# Tuning an antibody Fv against a Burkholderia metal ABC transporter ATPase

The target was a metal ABC transporter ATPase from Burkholderia, possibly just one domain of it.

Target sequence: MGIWMQIAYFGFAGSTQLEAEASIHLMSLEQFSTHLAGCHLAIEAMDASTRQPRYDVRLDLIMRNGEFRPVPHMTGADPMDALERAFDLAERQLATTAGTGTHENRR

Starting Fv, with heavy (HC) and light (LC) chains: VH: EVQLQQSGAELVRPGALVKLSCKASGFNLAFYYIHWVKQRPEQGLEWIGRILQVWGDLIYDPKFQGKASITADTSSNTAYLQLSSLTSEDTAVYYCARDYSSYDNSTMKYWGQGTSVTVSS VL: DIQMTQSPASLSVSVGETVTITCRASENIDDELAWYQQKQGKSPQLLVYAADNLADGVPSRFSGSGSGTQYSLKINSLQSEDFGNYYCQHDGYPLPLTFGGGTKLEIK

Co-folded model of the target and the binder:
């Protein structure tokens, strides 16, 4: 039983490297598959016309009960780092919400 | 700077249809929840629904099912609220609002200025 | 639906006083509660999110507290610009999102 993921890109075409990295991080969430159905990952390149664009990562957790639980946006110059921070927070939120789900959006 | 600019006041007849707009600047509208809120003095604030355009996440309060239609157009960075079969109960100020992206994406941090809709015969 | 019962409905106070507004949820909402201020003819403005976190740019004389079904907004040393309407809101699951009935804060 797997956890699905959908990815969307804004302001750039994405890359196979980003998708591979996202898939690796998704595997770390497999331990929560009894509660987590999948996630939506959106990545936007902000200020794409500059030499140092910044990236904004939105990760939404789709729970099996139908709830849509966003992770706080992660930003930075390195989209791989922002992606990693988003999934790390998602993992912590899921670990602390095994049975409750309260207070994750506050942090 | 994040801003939401709403369309102008509407004076409409009962049974008509109106489409209100909410133009976003300073952010990509598709990337954030856009909420619509109705305000009548006797009822205070009422949540109509929300849209997250990138994923097609569109949810209404059941009380507004069949009355309200929420859409968004990413090419113009604009969200819309359509109200149908207007009655005097629909006379209100309508706000659009964007979520607070740091934590709690359900909280409405950025608000448009509101659009007054008056339904009169 | 989560029902939000807000009290008092109105309050007449003087500048410099301390005010507490309360909000009771019909069931546990796990701190998924926001407070808004709305001045006459203006859109609402976020004051507090997640029960006790002050939104950016909000003066420190405002504070939120509570848990479970009972929540409060406190305004210390009230200023003339603080008069207006205040609303609590359940901003999480279950949907729909719901607002309290409001509190009108008037100058005495």
């Amino acid at each position: 039983m797997g956890i699905w993921m959908q990815i969307a890109y804004f302001g750039f075409a994405g890359s196979t490297q980003l998708e591979a990295e996202a898939s690796i991080h998704l595997m770390s969430l497999e331990q929560f598959s009894t509660h987590l159905a999948g996630c939506h990952l959106a990545i936007e390149a902000m200020d794409a016309s500059t030499r140092q664009p910044r990236y904004d990562v939105r990760l939404d957790l789709i729970m099996r009960n139908g709830e849509f639980r966003p992770v706080p946006h992660m930003t930075g110059a390195d989209p791989m780092d922002a992606l990693e921070r988003a999934f790390d927070l998602a993992e912590r939120q899921l670990a602390t919400t095994a049975g409750t789900g309260t207070h994750e959006n506050r942090r | 700077e994040v801003q939401l600019q709403q369309s102008g006041a509407e004076l409409v007849r009962p049974g008509a249809l109106v489409k209100l707009s909410c133009k976003a600047s300073g952010f990509n509208l598709a990337f954030y929840y856009i909420h619509w809120v109705k305000q009548r003095p006797e009822q205070g604030l009422e949540w109509i629904g929300r849209i997250l355009q990138v994923w097609g996440d569109l949810i209404y309060d059941p009380k507004f099912q069949g009355k309200a239609s929420i859409t968004a157009d990413t090419s113009s960075n604009t969200a819309y609220l359509q109200l149908s079969s207007l009655t005097s109960e629909d006379t209100a100020v309508y706000y659009c609002a964007r979520d607070y992206s740091s934590y709690d994406n359900s909280t409405m941090k950025y608000w448009g200025q509101g659009t007054s809709v008056t339904v009169s015969s | 639906d989560i029902q939000m019962t807000q009290s008092p409905a109105s309050l007449s106070v003087s500048v410099g006083e301390t005010v507490t507004i309360t909000c009771r949820a019909s069931e546990n909402i796990d701190d998924e509660l926001a407070w808004y201020q709305q001045k006459q003819g203006k859109s609402p403005q976020l004051l507090v999110y997640a029960a006790d976190n002050l939104a950016d740019g909000v003066p420190s004389r405002f504070s939120g507290s509570g848990s479970g079904t009972q929540y409060s907004l406190k305004i210390n040393s009230l200023q003339s610009e603080d008069f207006g309407n205040y609303y609590c809101q359940h901003d999480g699951y279950p949907l729909p999102l719901t607002f309290g009935g409001g509190t009108k804060l008037e100058i005495k």

The site centred on strands bearing hydrophobic residues (Phe10, Ala42, Phe68, Pro70) among polar and charged ones (His40, Glu44, Asp56, Arg58, Asp60). It extended to His73 in a loop and to Gln93, His103 and Arg106 in helices.

Antibody residues are marked HC or LC, unmarked residues belong to the target, and numbering is sequential along each chain. Nothing was measured: all structures and effects on binding were predicted by a model. Each variant was built on the baseline, the best design up to that point.

## Variant 1

With proline in place of HC Ser101 and tyrosine in place of LC Glu32, predicted binding strength grew.

HC Pro101 rested against Pro70, giving up serine's packing and backbone hydrogen bond with His73. LC Tyr32 packed against and hydrogen-bonded to His103, whereas the glutamate had lacked a steady partner. Either this contact or a stiffer HC loop may have helped. Both changes entered the baseline.

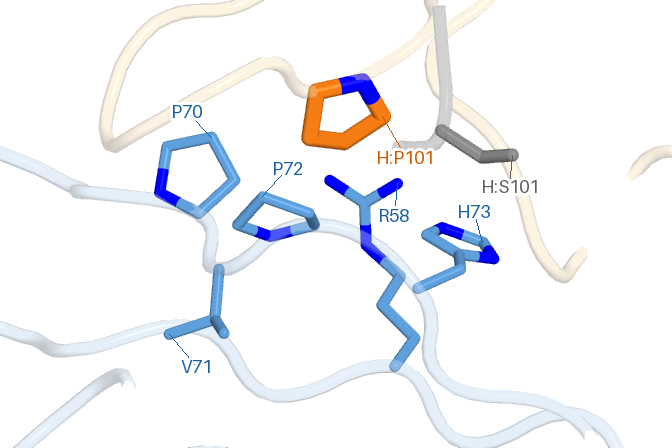
Proline (orange) in place of HC Ser101 (gray, overlaid on the new pose), with target Pro70, Pro72 and His73 in blue. Each close-up shows one of several predicted models, with close polar atoms joined by dashes; a bond that most other predictions lack is treated as absent in the text.

## Variant 2

The variant with asparagine in place of HC Asp104 and tyrosine in place of LC Asp31 was expected to bind far more weakly than the baseline.

HC Asp104 had touched Arg69 and hydrogen-bonded to His103, which LC Asp31 also contacted. No reliable pose emerged, so a cost for removing negative charge beside this basic region was only an inference.

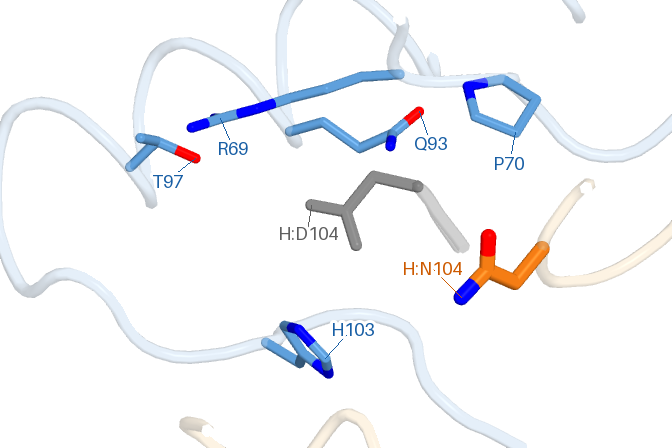
Asparagine in place of HC Asp104, overlaid on the earlier pose near Arg69, Gln93 and His103.

## Variant 3

Histidine in place of HC Asp57, aspartate in place of HC Tyr103 and serine in place of LC Tyr93 were together predicted to be affinity-reducing.

In a shifted pose, HC His57 hydrogen-bonded to His40 and packed against Phe68, but HC Asp103 lost tyrosine's contact with Gln93. LC Ser93 only grazed Glu67 and Arg69, where the ring had lain against Glu67 and Phe68. Lost aromatic packing may have outweighed the new bond.

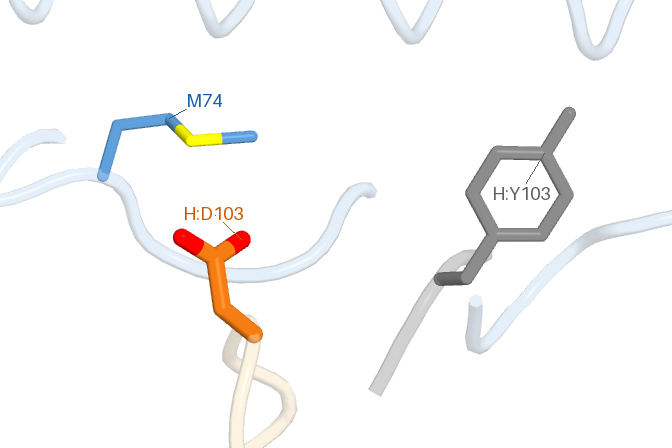
Aspartate in place of HC Tyr103 near Met74, with the earlier antibody overlaid on the new pose.

## Variant 4

Versus the baseline, the variant with serine in place of HC Leu52 and phenylalanine in place of LC Asn53 was modelled as much the weaker binder.

HC Leu52 had packed against Arg58, and LC Asn53 against Arg107. Serine offers little hydrophobic surface to an arginine's stalk, but the pose was too uncertain to confirm that explanation.

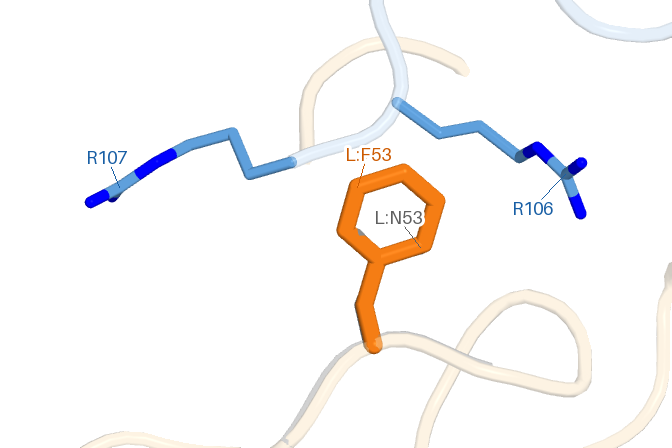
Phenylalanine in place of LC Asn53, overlaid on the earlier pose beside Arg106 and Arg107.

## Variant 5

With glycine in place of HC Val54, valine in place of LC Tyr32 and phenylalanine in place of LC Tyr93, the computed interaction was severely undermined.

HC Gly54 lost valine's contact with Phe10. LC Val32 still touched His103 but no longer hydrogen-bonded to it. LC Phe93, lacking a hydroxyl, lost the bond to the Phe68 backbone and lay against Gly66 and Glu67. Any of these losses could have contributed.

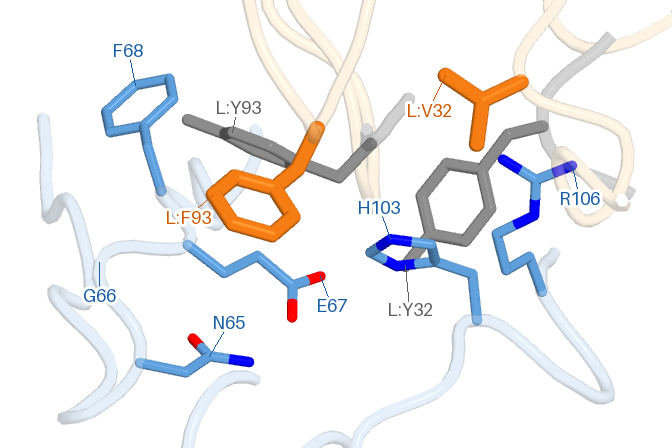
Phenylalanine in place of LC Tyr93 and valine in place of LC Tyr32, with Glu67, Phe68 and His103.

## Variant 6

Glutamine in place of HC Asp99, leucine in place of HC Asp104 and asparagine in place of LC Tyr93: predicted binding deteriorated sharply.

These changes removed the side chains that had formed a salt bridge with Arg58 and hydrogen bonds with His103 and the Phe68 backbone. The variant could not be placed with confidence, leaving its new contacts unknown.

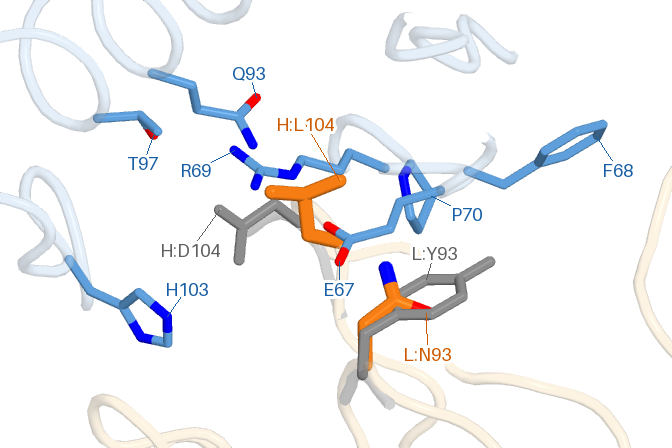
Leucine in place of HC Asp104 and asparagine in place of LC Tyr93, overlaid on the earlier pose near Phe68, Arg69 and His103.

## Variant 7

For the variant with methionine in place of HC Phe31 and glycine in place of LC Asp91, computed binding strength rose.

HC Met31 kept the ring's contacts with Phe10, Ala42, Glu44 and Asp56, and its backbone hydrogen-bonded to Arg58. A flexible hydrophobic chain may fit this partly polar patch better. LC position 91 made no steady target contact before or after, though an indirect effect remained possible. Both changes were carried forward.

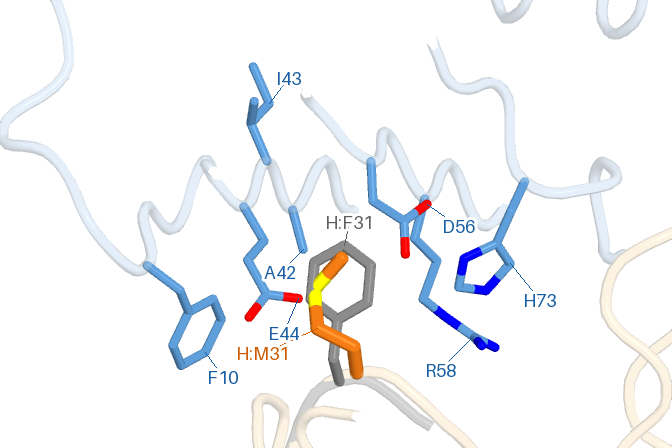
Methionine in place of HC Phe31, among Phe10, Ala42, Glu44, Asp56 and Arg58.

## Variant 8

The variant with tryptophan in place of HC Ala30 and asparagine in place of LC Tyr32 was expected to bind on par with the baseline.

HC Trp30 spread beyond Phe10 to Ala8, Tyr9, Ala42 and Glu44, but HC Met31 and HC Val54 lost touch with Phe10. LC Asn32 traded a faint His103 contact for a hydrogen bond to Arg106. Gains and losses apparently cancelled, and neither change was kept.

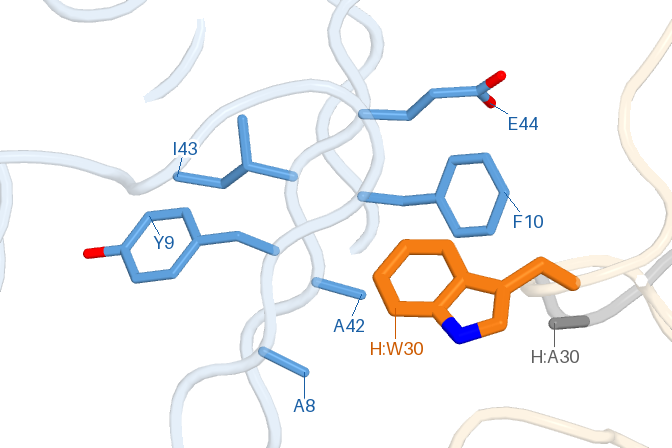
Tryptophan in place of HC Ala30, with Ala8, Tyr9, Phe10, Ala42 and Glu44.

## Variant 9

Histidine in place of HC Asp57, glycine in place of HC Asn105 and tyrosine in place of HC Ser106 were jointly predicted to be affinity-enhancing.

HC His57 kept the Phe68 contact, hydrogen-bonded to His40 and reached Asp60, which aspartate may have repelled. HC Gly105 released Pro70, while HC Tyr106, replacing a disengaged serine, covered it and bonded to the Phe68 backbone as LC Tyr93 lost that bond. All three changes joined the baseline. The same histidine had appeared in variant 3, so its companions evidently mattered.

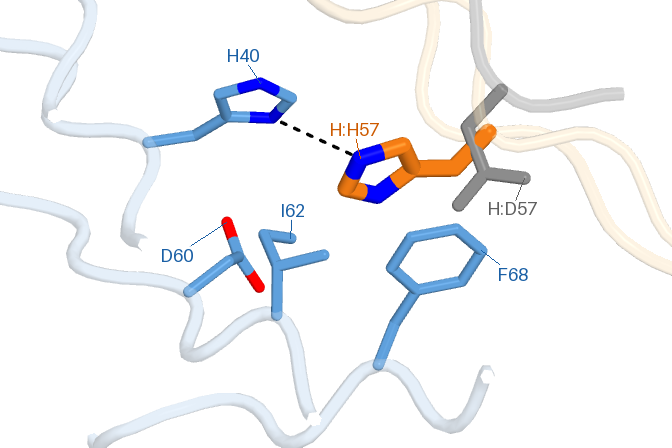
Histidine in place of HC Asp57, with His40, Asp60, Ile62 and Phe68.

## Variant 10

Versus the baseline, the variant with aspartates in place of HC Ser102 and HC Tyr103 was modelled as an about equally good binder.

HC Ser102 had only skimmed the target, while HC Tyr103 had leaned on Arg106. Both aspartates merely brushed Pro72. This tolerance hinted that losing LC Tyr93 had been the greater cost in variant 3. The baseline stood.

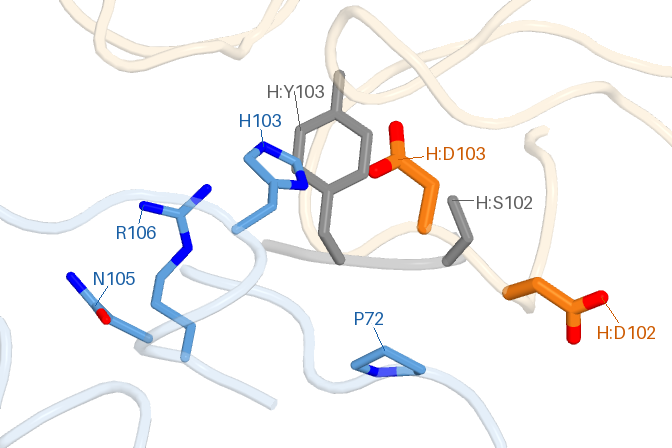
Aspartates in place of HC Ser102 and HC Tyr103, near Pro72, His103 and Arg106.

## Variant 11

With threonine in place of HC Tyr32 and lysine in place of HC His57, the predicted interaction was greatly weakened.

HC Thr32 lost tyrosine's hydrogen bond to Asp56 and its packing against His73. HC Lys57 kept Phe68 but lost His40 and Asp60, and the pose moved. Positive charge near Asp60 apparently could not make up for the two polar rings.

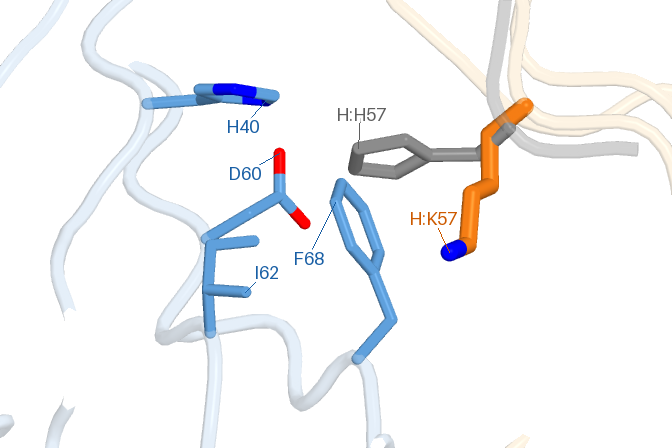
Lysine in place of HC His57, with His40, Asp60 and Phe68.

## Variant 12

Glutamine in place of HC Asn28 and histidine in place of HC Tyr32: computed binding declined from the baseline.

HC Gln28 touched Phe10 and Glu44 but lost asparagine's hydrogen bond to Glu44. HC His32 only grazed Asp56, Arg58 and His73, without tyrosine's bond to Asp56. Similar chemistry was probably not enough, since hydrogen bonds also depend on reach.

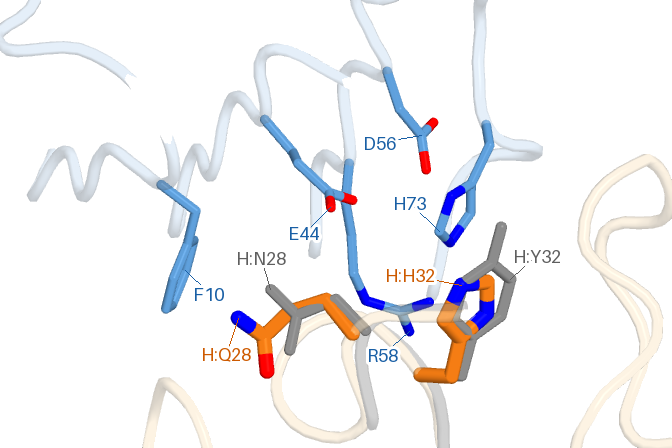
Histidine in place of HC Tyr32 and glutamine in place of HC Asn28, with Glu44, Asp56 and His73.

## Variant 13

For the variant with lysine in place of HC Gly105 and aspartate in place of HC Tyr106, predicted binding strength persisted.

Neither new residue engaged the target steadily. The contacts of HC Tyr106 with Pro70 and Phe68 vanished, but LC Tyr93 regained its bond to the Phe68 backbone, perhaps compensating. Neither change was adopted.

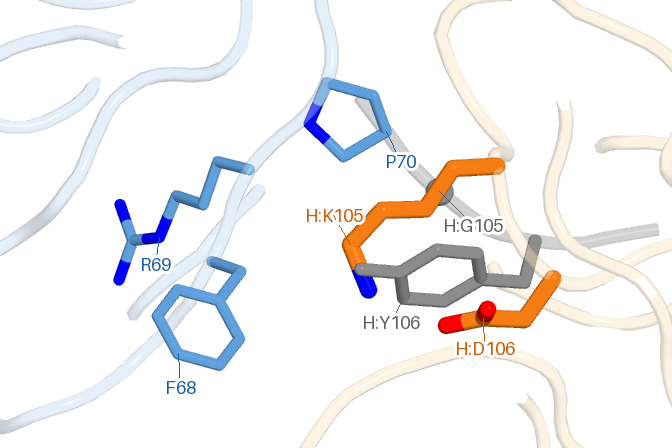
Lysine in place of HC Gly105 and aspartate in place of HC Tyr106, near Phe68, Arg69 and Pro70.

## Variant 14

The variant with histidine in place of HC Tyr33 and phenylalanine in place of HC Leu52 was expected to bind more weakly than the baseline.

Both original residues had packed against Arg58. HC His33 hydrogen-bonded to Arg58 and Asp60, but HC Phe52 hardly met either, and HC Tyr32 lost its bond to Asp56. The new bonds seemingly did not repay the disturbance around them.

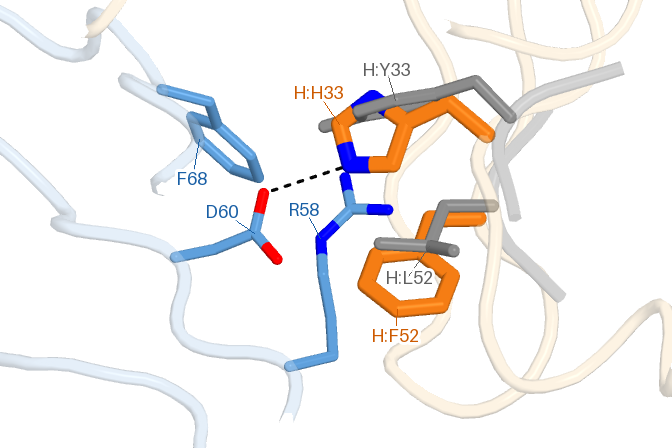
Histidine in place of HC Tyr33 and phenylalanine in place of HC Leu52, with Arg58, Asp60 and Phe68.

## Variant 15

Aspartate in place of HC Tyr33 and histidine in place of LC Asp31 were together predicted to be affinity-neutral.

HC Asp33 turned packing against Arg58 into a salt bridge. LC His31 surrendered aspartate's salt bridge with Arg106 and only brushed His103. One bridge may have offset the other, and the baseline was retained.

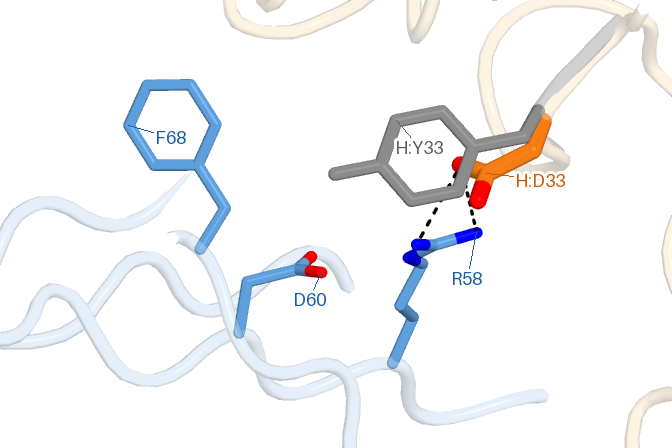
Aspartate in place of HC Tyr33, with Arg58, Asp60 and Phe68.

## Variant 16

Versus the baseline, the variant with tryptophan in place of HC Met31 and aspartate in place of HC Tyr33 was modelled as by far the weaker binder.

HC Asp33 again paired with Arg58. HC Trp31 kept Phe10 but lost Ala42, Glu44 and Asp56 as the pose shifted. Because variant 15 had tolerated the aspartate, tryptophan's bulk was the likelier cause.

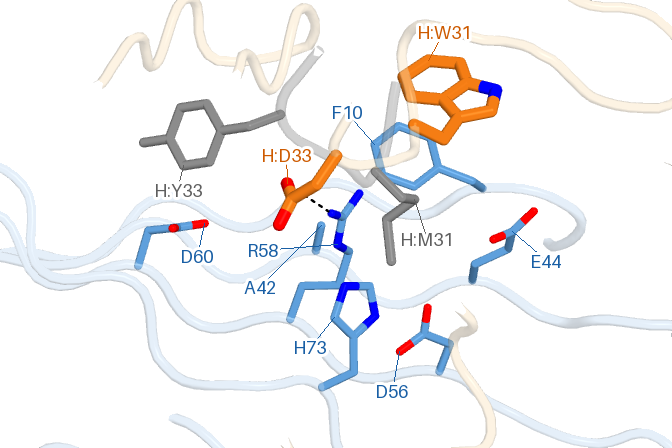
Tryptophan in place of HC Met31 and aspartate in place of HC Tyr33, with Phe10, Glu44 and Arg58.

## Variant 17

With isoleucine in place of HC Pro101, phenylalanine in place of HC Tyr103 and glycine in place of LC Asn53, the computed interaction was essentially undisturbed.

HC Ile101 preserved proline's packing against His73. HC Phe103 touched Arg106 more lightly than tyrosine had, and LC Gly53 shed a faint Arg107 contact. These losses appeared peripheral, and no change was kept.

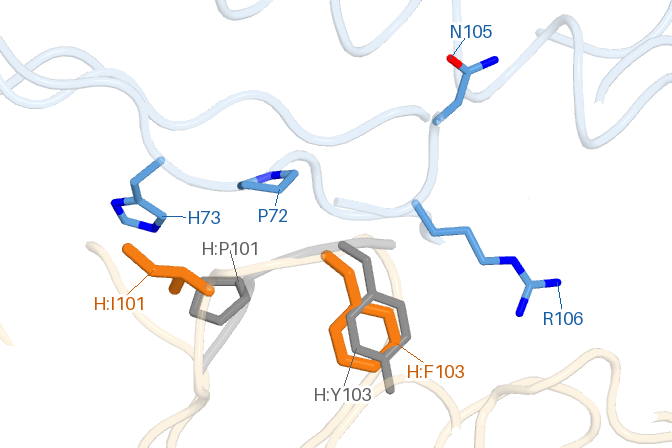
Isoleucine in place of HC Pro101 and phenylalanine in place of HC Tyr103, with Pro72, His73 and Arg106.

## The resulting design

Variant 9 was the best overall, with predicted binding far better than that of the starting Fv. It carried HC Met31, HC His57, HC Pro101, HC Gly105, HC Tyr106, LC Tyr32 and LC Gly91, and its interface was modelled with confidence.

Final sequence: VH: EVQLQQSGAELVRPGALVKLSCKASGFNLAMYYIHWVKQRPEQGLEWIGRILQVWGHLIYDPKFQGKASITADTSSNTAYLQLSSLTSEDTAVYYCARDYPSYDGYTMKYWGQGTSVTVSS VL: DIQMTQSPASLSVSVGETVTITCRASENIDDYLAWYQQKQGKSPQLLVYAADNLADGVPSRFSGSGSGTQYSLKINSLQSEDFGNYYCQHGGYPLPLTFGGGTKLEIK

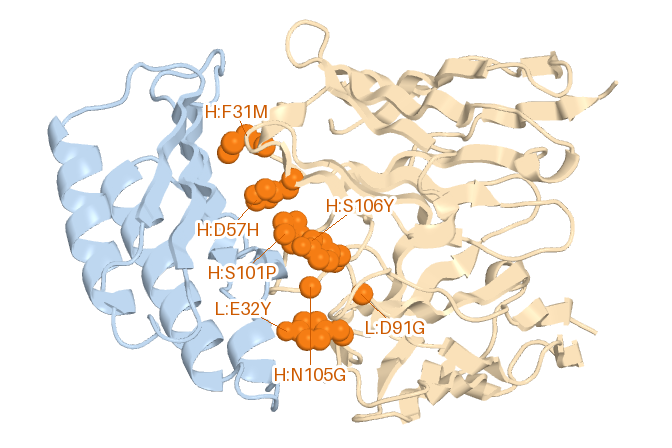
The final complex, with the target pale blue, the antibody pale orange and side chains that differ from the start as orange spheres.

## What this target wants

Changes always came in groups, so preferences at single positions remained inferences. On the strands, the predictions favored a flexible hydrophobic residue, HC Met31, across Phe10 and Ala42, with HC Val54 also against Phe10 and the never-varied HC Trp55 over Ala8. They favored hydrogen-bonding side chains of suitable reach: HC Asn28 for Glu44, HC Tyr32 for Asp56 and HC His57 for His40. Arg58 was served by both charge and packing, from HC Asp99 and HC Leu52. Every variant that replaced the acidic HC Asp104 or the aromatic LC Tyr93 fared worse.

HC positions 101 to 103, 105 and 106 were more forgiving. The predictions disfavored combinations that put tryptophan at HC position 31, resized HC Leu52 or shortened HC Tyr32, and they favored judging each new contact against what it displaced.